Mutating a minibinder against CmtR

The target is CmtR, a Cd(II)/Pb(II)-sensing metalloregulatory transcriptional regulator from Timonella senegalensis.

Target sequence: MLTIASRLDVMNRLGRAMADPTRSRILITLLDGPNYPAVLSRELGLTRSNVSNHLTCLRDCGIVVAEPEGRQTRYVISDLHLSAALTALLDVTLAVDAQAPCIDSSCSVPGCCQKGVDA

Starting binder sequence: GKTAADVFKEAAEKFIKAFEDIYGKDKPKVKAVVAAAYELVDAFKKDGKKDEELFKKLGAEMKKVDPKAASYYDMLKANARRRIDEFKKNN

Modelled complex:
């Protein structure tokens, strides 16, 4: 049964999906239009089972829709606002220090990665 | 009661709203996309079939708005099929 995810749930699902580099590569490729596990596997240099597993995760999160097409399965991004948002996201510029961990228990940035910080 | 044609119309209207939000509902080219989408709804209501030529027309109208949008009809097509399949399982 299909239901509508809350706005917070959408944010969290998308965040979890993008946290994996392979799923992010697949999502970026799907911004160019519908695609297939075999093509993604070849184009991205990934195993067929790896691609299929990631596409299943994306489908189960509601991010992509699977459509049968003969003996293949065609995948498309599920929502037009999502495509527009991901397209805009790719234009973001981050100035980063390659030597600084992004999220790390040894991070010295106050309030960033430290656990158990009281008020 | 609710029919498969009602489910298709709901999917199309959700798509239309998103397209209007992104590209601006008052622009003539956007209105042409909306008209093409409702032509699909009317065709589906008449004979219960997705008209491939009308989907291609929808894509052509989308391309006039944004060249990158020409394939967005695939989102409507896939979402409508999924919703109709779910409707049939539950009814």
């Amino acid at each position: 049964m299909l239901t509508i995810a809350s706005r917070l749930d959408v944010m969290n699902r998308l965040g979890r999906a993008m946290a994996d580099p392979t799923r992010s590569r697949i999502l970026i490729t799907l911004l160019d239009g519908p695609n297939y596990p075999a093509v993604l596997s070849r184009e991205l240099g990934l195993t067929r089972s790896n691609v299929s597993n990631h596409l299943t995760c994306l489908r189960d999160c509601g991010i992509v829709v699977a459509e049968p097409e003969g003996r293949q399965t065609r995948y498309v991004i599920s929502d037009l606002h999502l495509s527009a948002a991901l397209t805009a996201l790719l234009d973001v510029t981050l100035a980063v220090d390659a030597q600084a961990p992004c999220i790390d228990s040894s991070c010295s940035v106050p309030g960033c990665c430290q656990k158990g910080v009281d008020a | 009661g609710k029919t498969a044609a009602d489910v298709f119309k709901e999917a199309a209207e959700k798509f239309i709203k998103a397209f209007e939000d992104i590209y601006g509902k008052d622009k003539p080219k956007v209105k042409a996309v909306v008209a093409a989408a409702y032509e699909l709804v009317d065709a589906f209501k008449k004979d219960g079939k997705k008209d491939e030529e009308l989907f291609k027309k929808l894509g052509a109208e989308m391309k006039k708005v944004d060249p990158k949008a020409a394939s967005y009809y695939d989102m409507l097509k896939a979402n409508a099929r999924r919703r109709i399949d779910e409707f049939k399982k539950n009814n």

Every structure and binding outcome here is a computed prediction, not a measurement.

1. Is the K77R/E86A mutant worth synthesizing if we want tighter binding? Prediction: yes, it likely improves on the starting binder, our first reference. Both positions lie in binder helix 4. Lys77 only grazes the target's Glu67, whereas arginine rests against it, though near the target's like-charged Arg74. Ala86 gives up the glutamate's contacts with the target's Met1, including a backbone hydrogen bond, but keeps Leu2. Arginine's broader tip may suit Glu67, though either mutation could be responsible. This mutant becomes the reference.

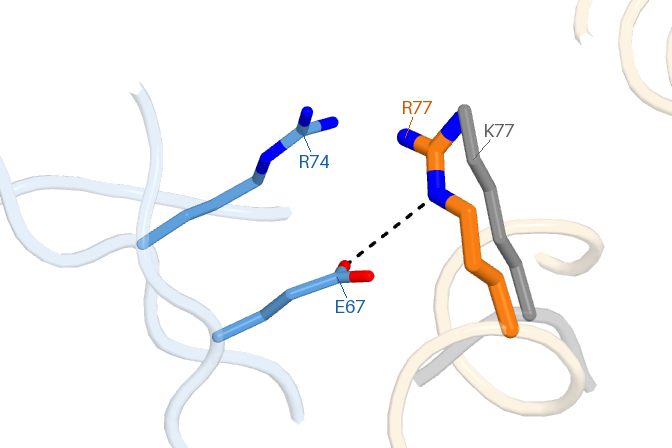
K77R beside target Glu67 and Arg74, with the old side chain gray, the new one orange and target residues blue, as in all close-ups. Only one of the repeated predictions is pictured each time, with dashes for its possible hydrogen bonds; the text goes by what most predictions agree on, which may be fewer bonds.

2. How should we classify Y72A/A78R: affinity-enhancing, affinity-reducing or neutral? Prediction: strongly affinity-reducing. In the reference, binder Tyr72 lies against the target's Leu80, and binder Ala78 against Val65 on a target strand. The mutant has no reliable docked position, so we can only infer the cause: it removes a ring from one hydrophobic contact and puts a long, charged chain into another. The reference stays.

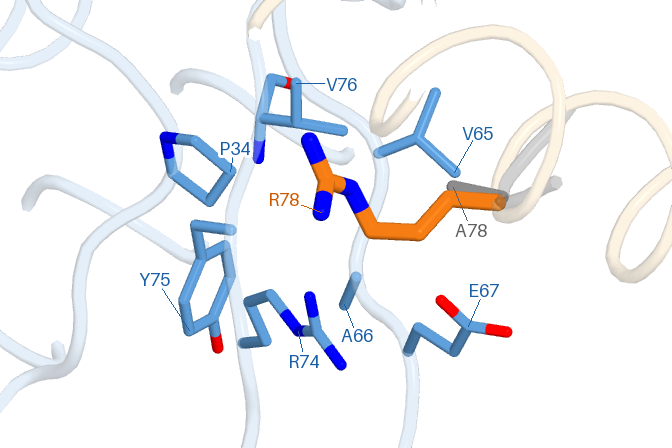
A78R overlaid on the reference pose, near target Val65, Glu67 and Arg74.

3. What affinity change do we expect from A78K/N90M? Prediction: a large decrease. Again the model cannot place the binder with confidence. Binder Asn90 only brushes the target's Met1, so it has little to lose. The likelier culprit is lysine at binder position 78, where a methyl group had fitted against the target's Val65. We keep neither mutation.

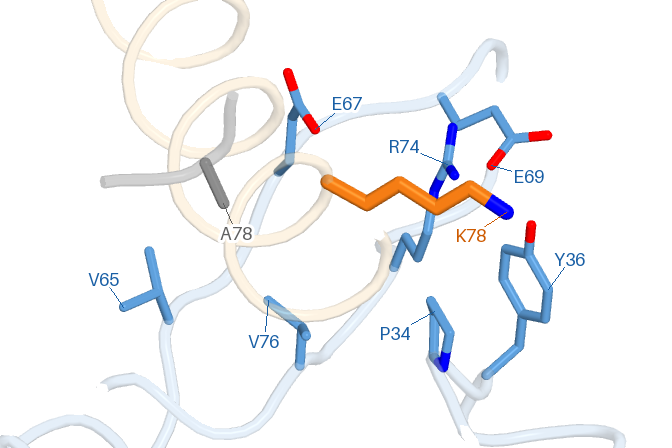
A78K overlaid on the reference pose, near target Val65, Glu67 and Arg74.

4. Would S71D/D74F be worth making for a tighter binder? Prediction: yes, it likely binds much better. In helix 4, Ser71 skims the target's Asp32 to Pro34 stretch, while Asp71 settles against Pro34. Binder Phe74 keeps the aspartate's Pro34 contact and trades its salt bridge with the target's Arg74 for packing against that residue. Proline and arginine both offer surfaces that suit an aromatic ring, which may explain the gain, although the two mutations are not separated. The target's Val65 also gains binder Asn79 as a partner and loses Arg82. This is the new reference.

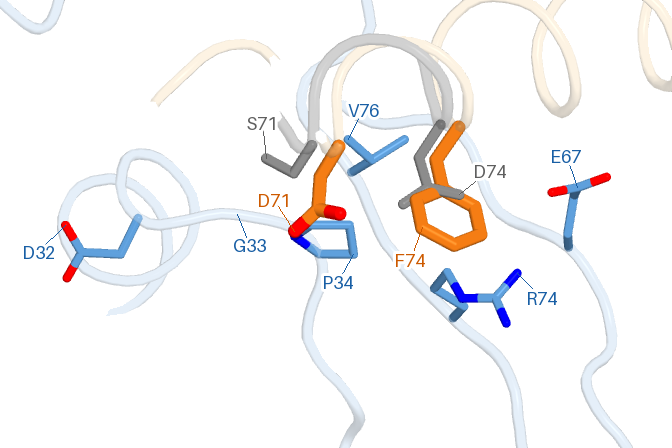
S71D and D74F with target Asp32, Gly33, Pro34 and Arg74.

5. Is F15M/A78E affinity-enhancing, affinity-reducing or neutral? Prediction: strongly affinity-reducing. Phe15, in binder helix 1, now has only marginal contact with the target's Leu80, while binder Ala78 touches the target's Val65 and Glu67. No dependable pose emerges for the mutant. Glutamate would bring negative charge beside both a hydrophobic residue and another acid, though losing the phenylalanine could also matter. The reference is unchanged.

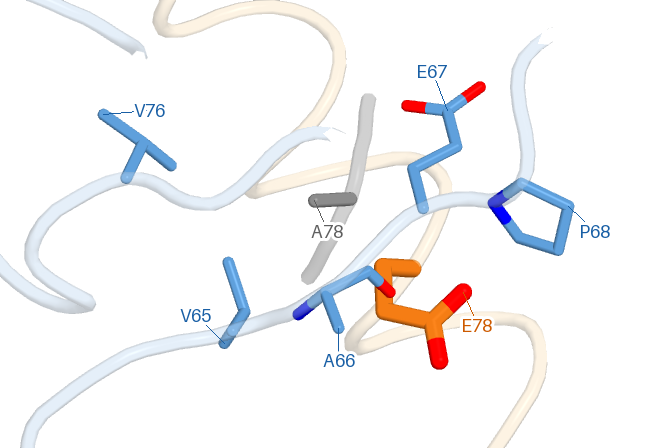
A78E near target Val65, Glu67 and Pro68.

6. What should A18E/A70S do to affinity? Prediction: an increase. Ala18, in binder helix 1, touches the target's Leu80 and His81. Glutamate keeps both, reaches the target's Asp79 and hydrogen-bonds to the Leu80 backbone. These additions appear to outweigh having two acids close together. Binder position 70 makes no lasting target contact as alanine or serine, so Glu18 is the more plausible source of the gain. Both mutations pass into the new reference.

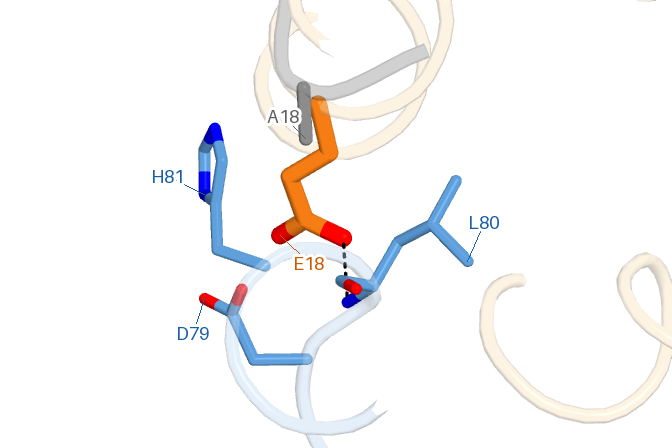
A18E with target Asp79, Leu80 and His81.

7. Is N79I/R81L worth synthesizing for tighter binding? Prediction: no, it probably binds far worse. Binder Asn79 touches the target's Val65 and hydrogen-bonds to the backbone of its Ser78, while binder Arg81 leans on the target's Pro68. The mutant finds no convincing pose. Isoleucine's side chain cannot make that hydrogen bond, and leucine lacks arginine's reach and charge, so either loss could matter. We keep the reference.

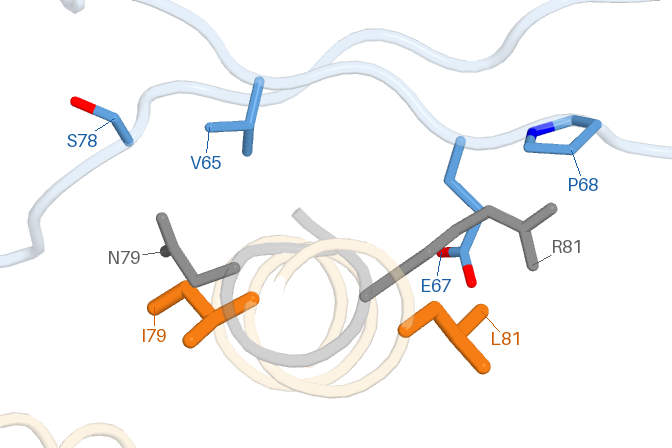
N79I and R81L overlaid on the reference pose, with target Val65, Glu67, Pro68 and Ser78.

8. Where does F19L/Y72F fall: enhancing, reducing or neutral? Prediction: neutral. Binder residues 19 and 72 meet the target's Leu80 from helices 1 and 4, and both still do so after mutation. Phe72 also touches the target's Gly33, and binder Arg81 picks up the target's Glu67, without evident benefit. Hydrophobic cover for Leu80 seems to matter more than the ring at 19 or the hydroxyl at 72. The reference stands.

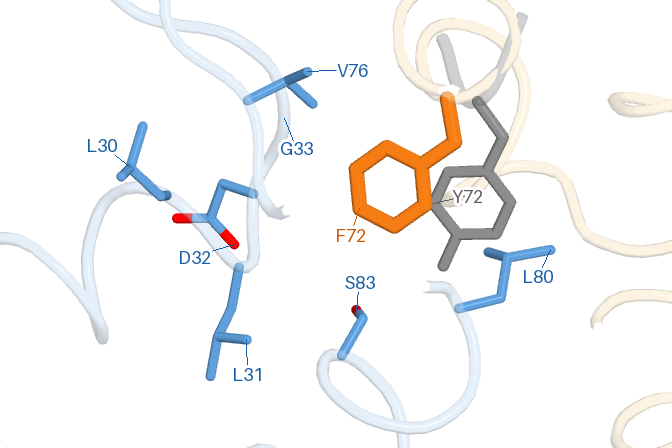
Y72F among target Leu30 to Gly33, Val76 and Leu80.

9. What affinity change should follow from E18T/F19L? Prediction: a large decrease. Binder Thr18 still touches the target's Leu80 and His81, but loses the Asp79 contact and the hydrogen bond to the Leu80 backbone. Binder Leu19 stays on Leu80, and binder Met75 gains the target's Asp79. Since F19L is tolerated in mutant 8, suspicion falls on threonine, probably too short to do the glutamate's job. Neither mutation is kept.

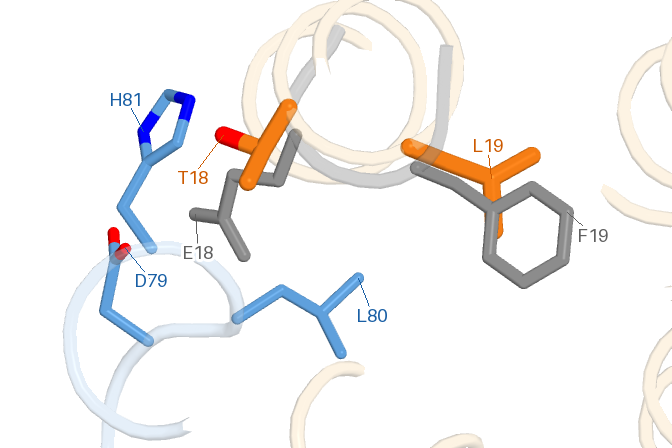
E18T and F19L with target Asp79, Leu80 and His81.

10. If tighter binding is the goal, should we make R77L/A86D? Prediction: no, it probably binds far worse. In the current reference, binder Arg77 forms a salt bridge with the target's Glu67, and binder Ala86 sits against the target's Leu2. The mutant's placement is uncertain. Leucine cannot pair with the acid, and aspartate would set a charge against a hydrophobic side chain, so both are plausible liabilities. The reference stays.

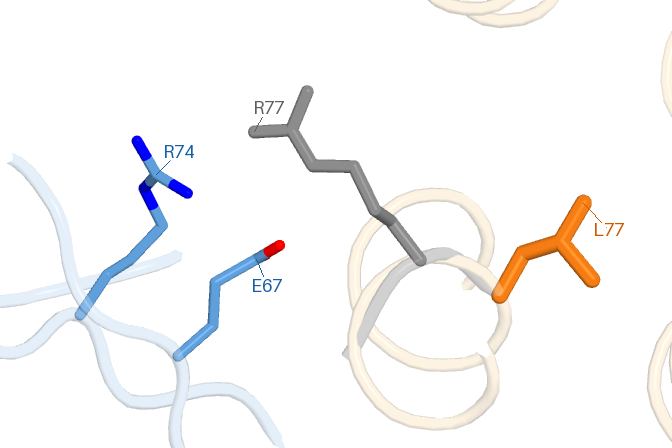
R77L overlaid on the reference pose, with target Glu67 and Arg74.

11. Do we class F19R/R81K as enhancing, reducing or neutral? Prediction: strongly affinity-reducing. The model gives no trustworthy complex. Arginine at binder position 19 would put charge into the hydrophobic cover of the target's Leu80. Lysine at binder position 81 preserves the charge but may fit the target's Pro68 less well. The first looks more disruptive, though that is an inference, and we keep neither.

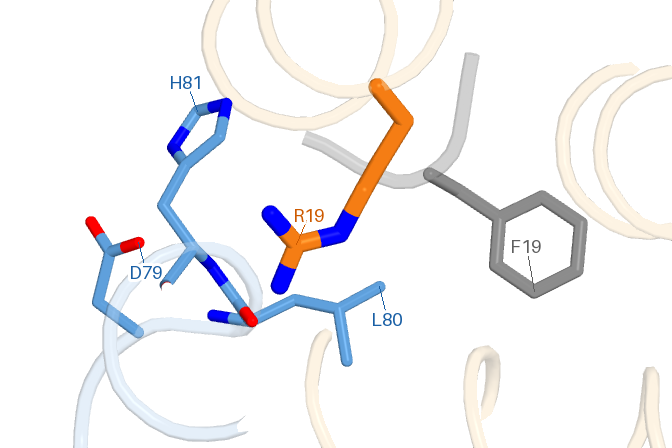
F19R overlaid on the reference pose, with target Asp79, Leu80 and His81.

12. What is the expected affinity change for E18Q/R77A? Prediction: a large decrease. Binder Gln18 looks well placed: it retains the target's Leu80 and His81 and the backbone hydrogen bond, and replaces the like-charge encounter with the target's Asp79 by another hydrogen bond. Binder Ala77, however, loses its salt bridge and hardly reaches the target's Glu67. New contacts from binder Lys50 to Glu67, and from binder Met75 to the target's Ser78 and Asp79, do not compensate. Losing Arg77 is the readier explanation, but glutamine is not cleared. The reference holds.

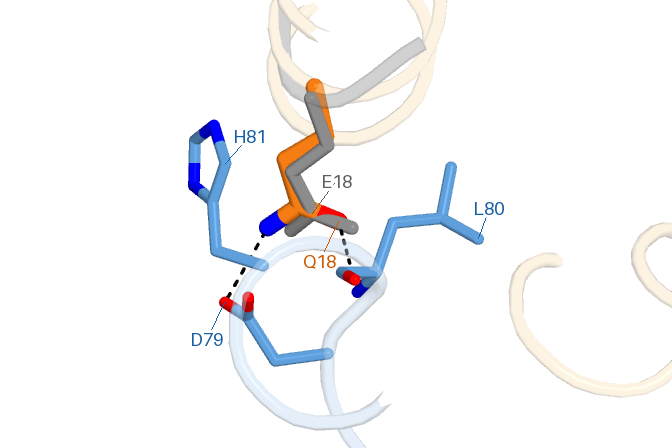
E18Q with target Asp79, Leu80 and His81.

13. Does Y72L/A78E merit synthesis as a tighter binder? Prediction: no, it probably binds far worse. No reliable pose is found. Leucine at binder position 72 remains hydrophobic but may cover the target's Leu80 less well than a ring. The stronger clue is that A78E, which replaces the binder's small contact with the target's Val65, also appears in mutant 5 with a different partner and the same result. We keep the reference.

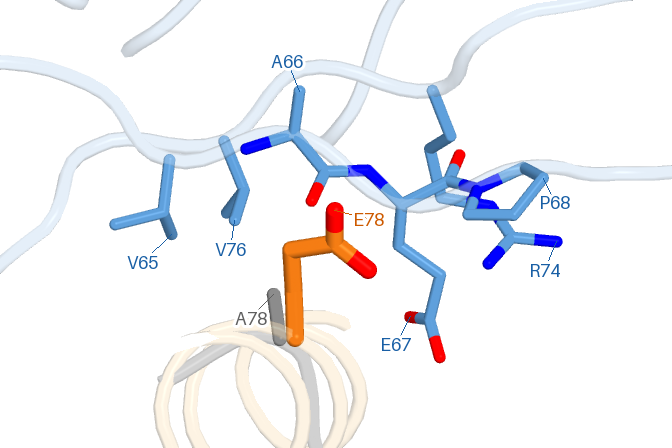
A78E overlaid on the reference pose, near target Val65, Glu67 and Val76.

14. Is D71W/N90M enhancing, reducing or neutral for affinity? Prediction: neutral. Binder Asp71 touches only the target's Pro34, whereas tryptophan spreads over Asp32, Gly33, Pro34 and Val76. Binder Met90 rests on the target's Met1, which asparagine only grazes. The extra contacts do not explain the flat result, and they warn us that more touching need not mean better predicted binding. That N90M is tolerated here also points to A78K in mutant 3. The reference is unchanged.

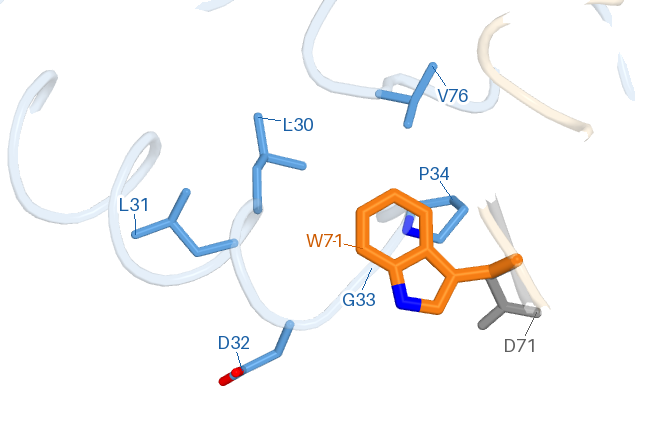
D71W with target Asp32, Gly33, Pro34 and Val76.

15. How do we expect affinity to respond to R77Q/A78R? Prediction: a large decrease. The binder again lacks a credible docked position. Glutamine at binder position 77 cannot form the salt bridge with the target's Glu67, and arginine at 78 probably crowds the target's Val65. Moving the positive charge one residue along the helix, which also turns it in a different direction, is apparently no substitute. Neither mutation is carried forward.

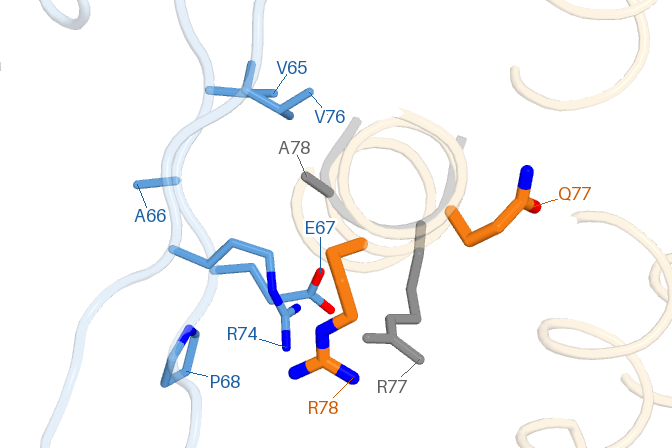
R77Q and A78R overlaid on the reference pose, with target Val65, Glu67 and Arg74.

16. Is I22M/Y23F worth making to tighten binding? Prediction: no, it probably binds worse. In binder helix 1, Ile22 lies against the target's Leu80 and His81. Methionine keeps Leu80 but exchanges His81 for Ala84, farther along the target helix. Binder Phe23 loses the tyrosine's faint contact with Leu80. The branched isoleucine may fit this spot better than a flexible chain, although the mutations are not tested apart. The reference stays.

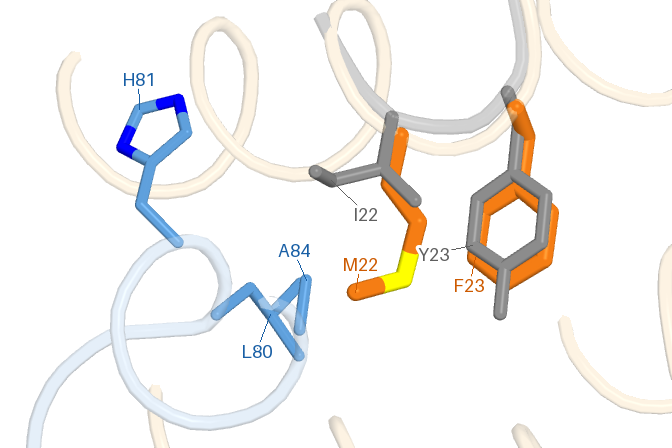
I22M and Y23F with target Leu80, His81 and Ala84.

17. Which class fits D21Q/M75Y: enhancing, reducing or neutral? Prediction: strongly affinity-reducing. Binder Asp21 hydrogen-bonds to the target's His81, and binder Met75 nestles against the target's Val76 and Leu80. The mutant cannot be docked with confidence. Glutamine changes the length and charge of the histidine's partner, while a rigid tyrosine may not fit where methionine bends. We cannot apportion the blame, and we keep neither.

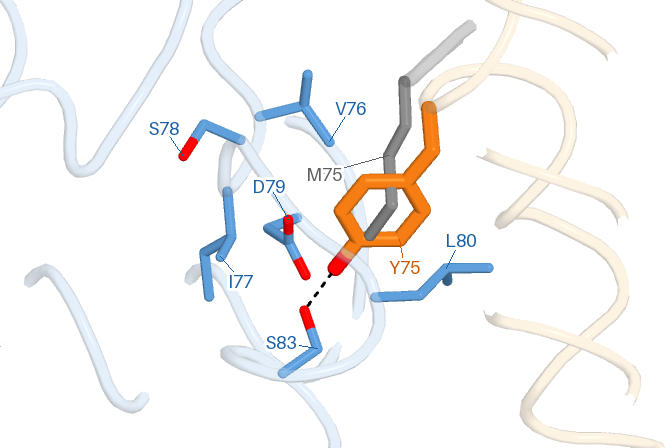
M75Y beside the target stretch from Val76 to Leu80, and Ser83.

18. What change in affinity do we expect for F19V/Y23W? Prediction: none to speak of. Binder Val19 only just reaches the target's Leu80, and binder Trp23 has no persistent target contact. The contacts do not explain why this thinner cover costs nothing. Position 19 seems to accept smaller hydrophobic residues, and the tolerated loss of contact at 23 hints that Met22 is the problem in mutant 16. The reference stands.

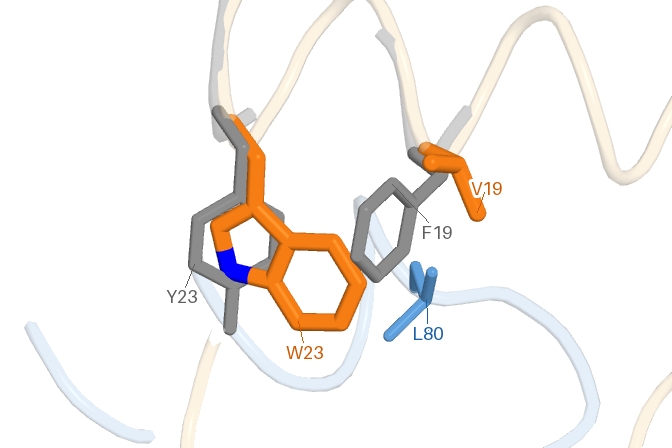
F19V and Y23W with target Leu80.

19. Should we synthesize I22H/R83I in pursuit of tighter binding? Prediction: no, it probably binds far worse. The model settles on no dependable pose. Histidine puts a polar ring where binder Ile22 meets the target's Leu80 and His81. Binder Arg83 has only a glancing contact with the target's Leu2, which makes position 22 the likelier cause, though an effect on the binder's own fold is possible. The reference stays.

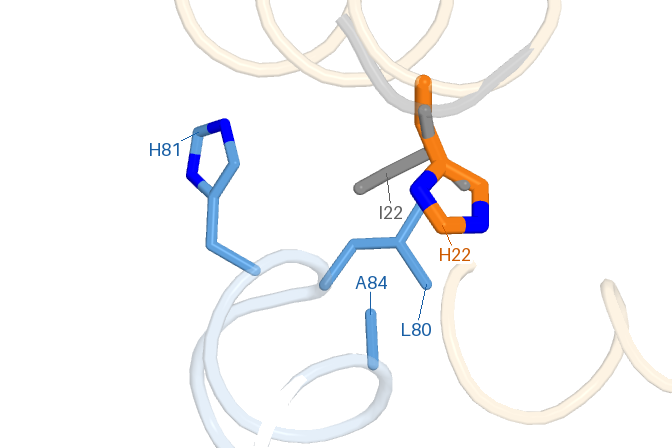
I22H overlaid on the reference pose, with target Leu80, His81 and Ala84.

The best design overall is mutant 6, carrying A18E, A70S, S71D, D74F, K77R and E86A. It is predicted to bind far better than the starting binder, with a confidently modelled interface.

Final binder sequence: GKTAADVFKEAAEKFIKEFEDIYGKDKPKVKAVVAAAYELVDAFKKDGKKDEELFKKLGAEMKKVDPKASDYYFMLRANARRRIDAFKKNN

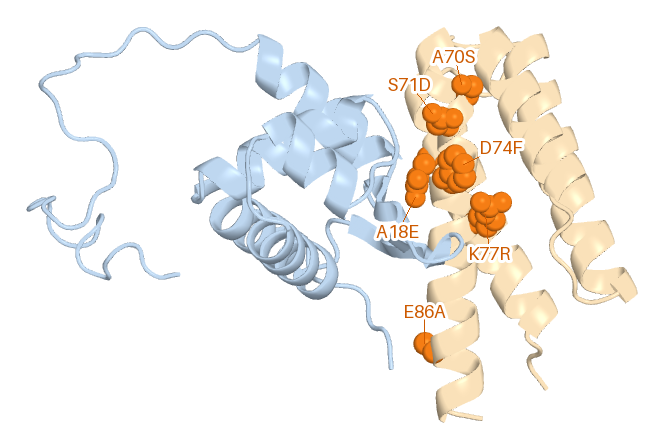
The whole final complex, with the target pale blue, the binder pale orange and side chains that differ from the start as orange spheres.

So what does CmtR want from a binder? Because every mutant pairs two mutations, the preferences at single positions remain inferences. Around the target's Leu80, the predictions favor hydrophobic cover: isoleucine at binder position 22, methionine at 75, an aromatic ring at 72, and phenylalanine or a smaller nonpolar residue at 19. They favor polar partners alongside, with binder Lys14 pairing with the target's Asp79, binder Glu18 reaching the Leu80 backbone, and binder Asp21 hydrogen-bonding to the target's His81.

Along binder helix 4, they favor Phe74 against the target's Pro34 and Arg74, Arg77 paired with the target's Glu67, and a small Ala78 against the target's Val65. They also favor keeping binder Asn79 on the target's Ser78 backbone, binder Arg81 on the target's Pro68, and binder Ala86 beside Arg82 on the target's Leu2. Binder position 71 accepts aspartate or tryptophan.

Above all, the predictions argue against a long, charged side chain at binder position 78 and against giving up Arg77, since every mutant that does either fares far worse. They also discourage threonine at binder position 18, charged or polar replacements at 19 and 22, and adding bulk merely to touch more of the target.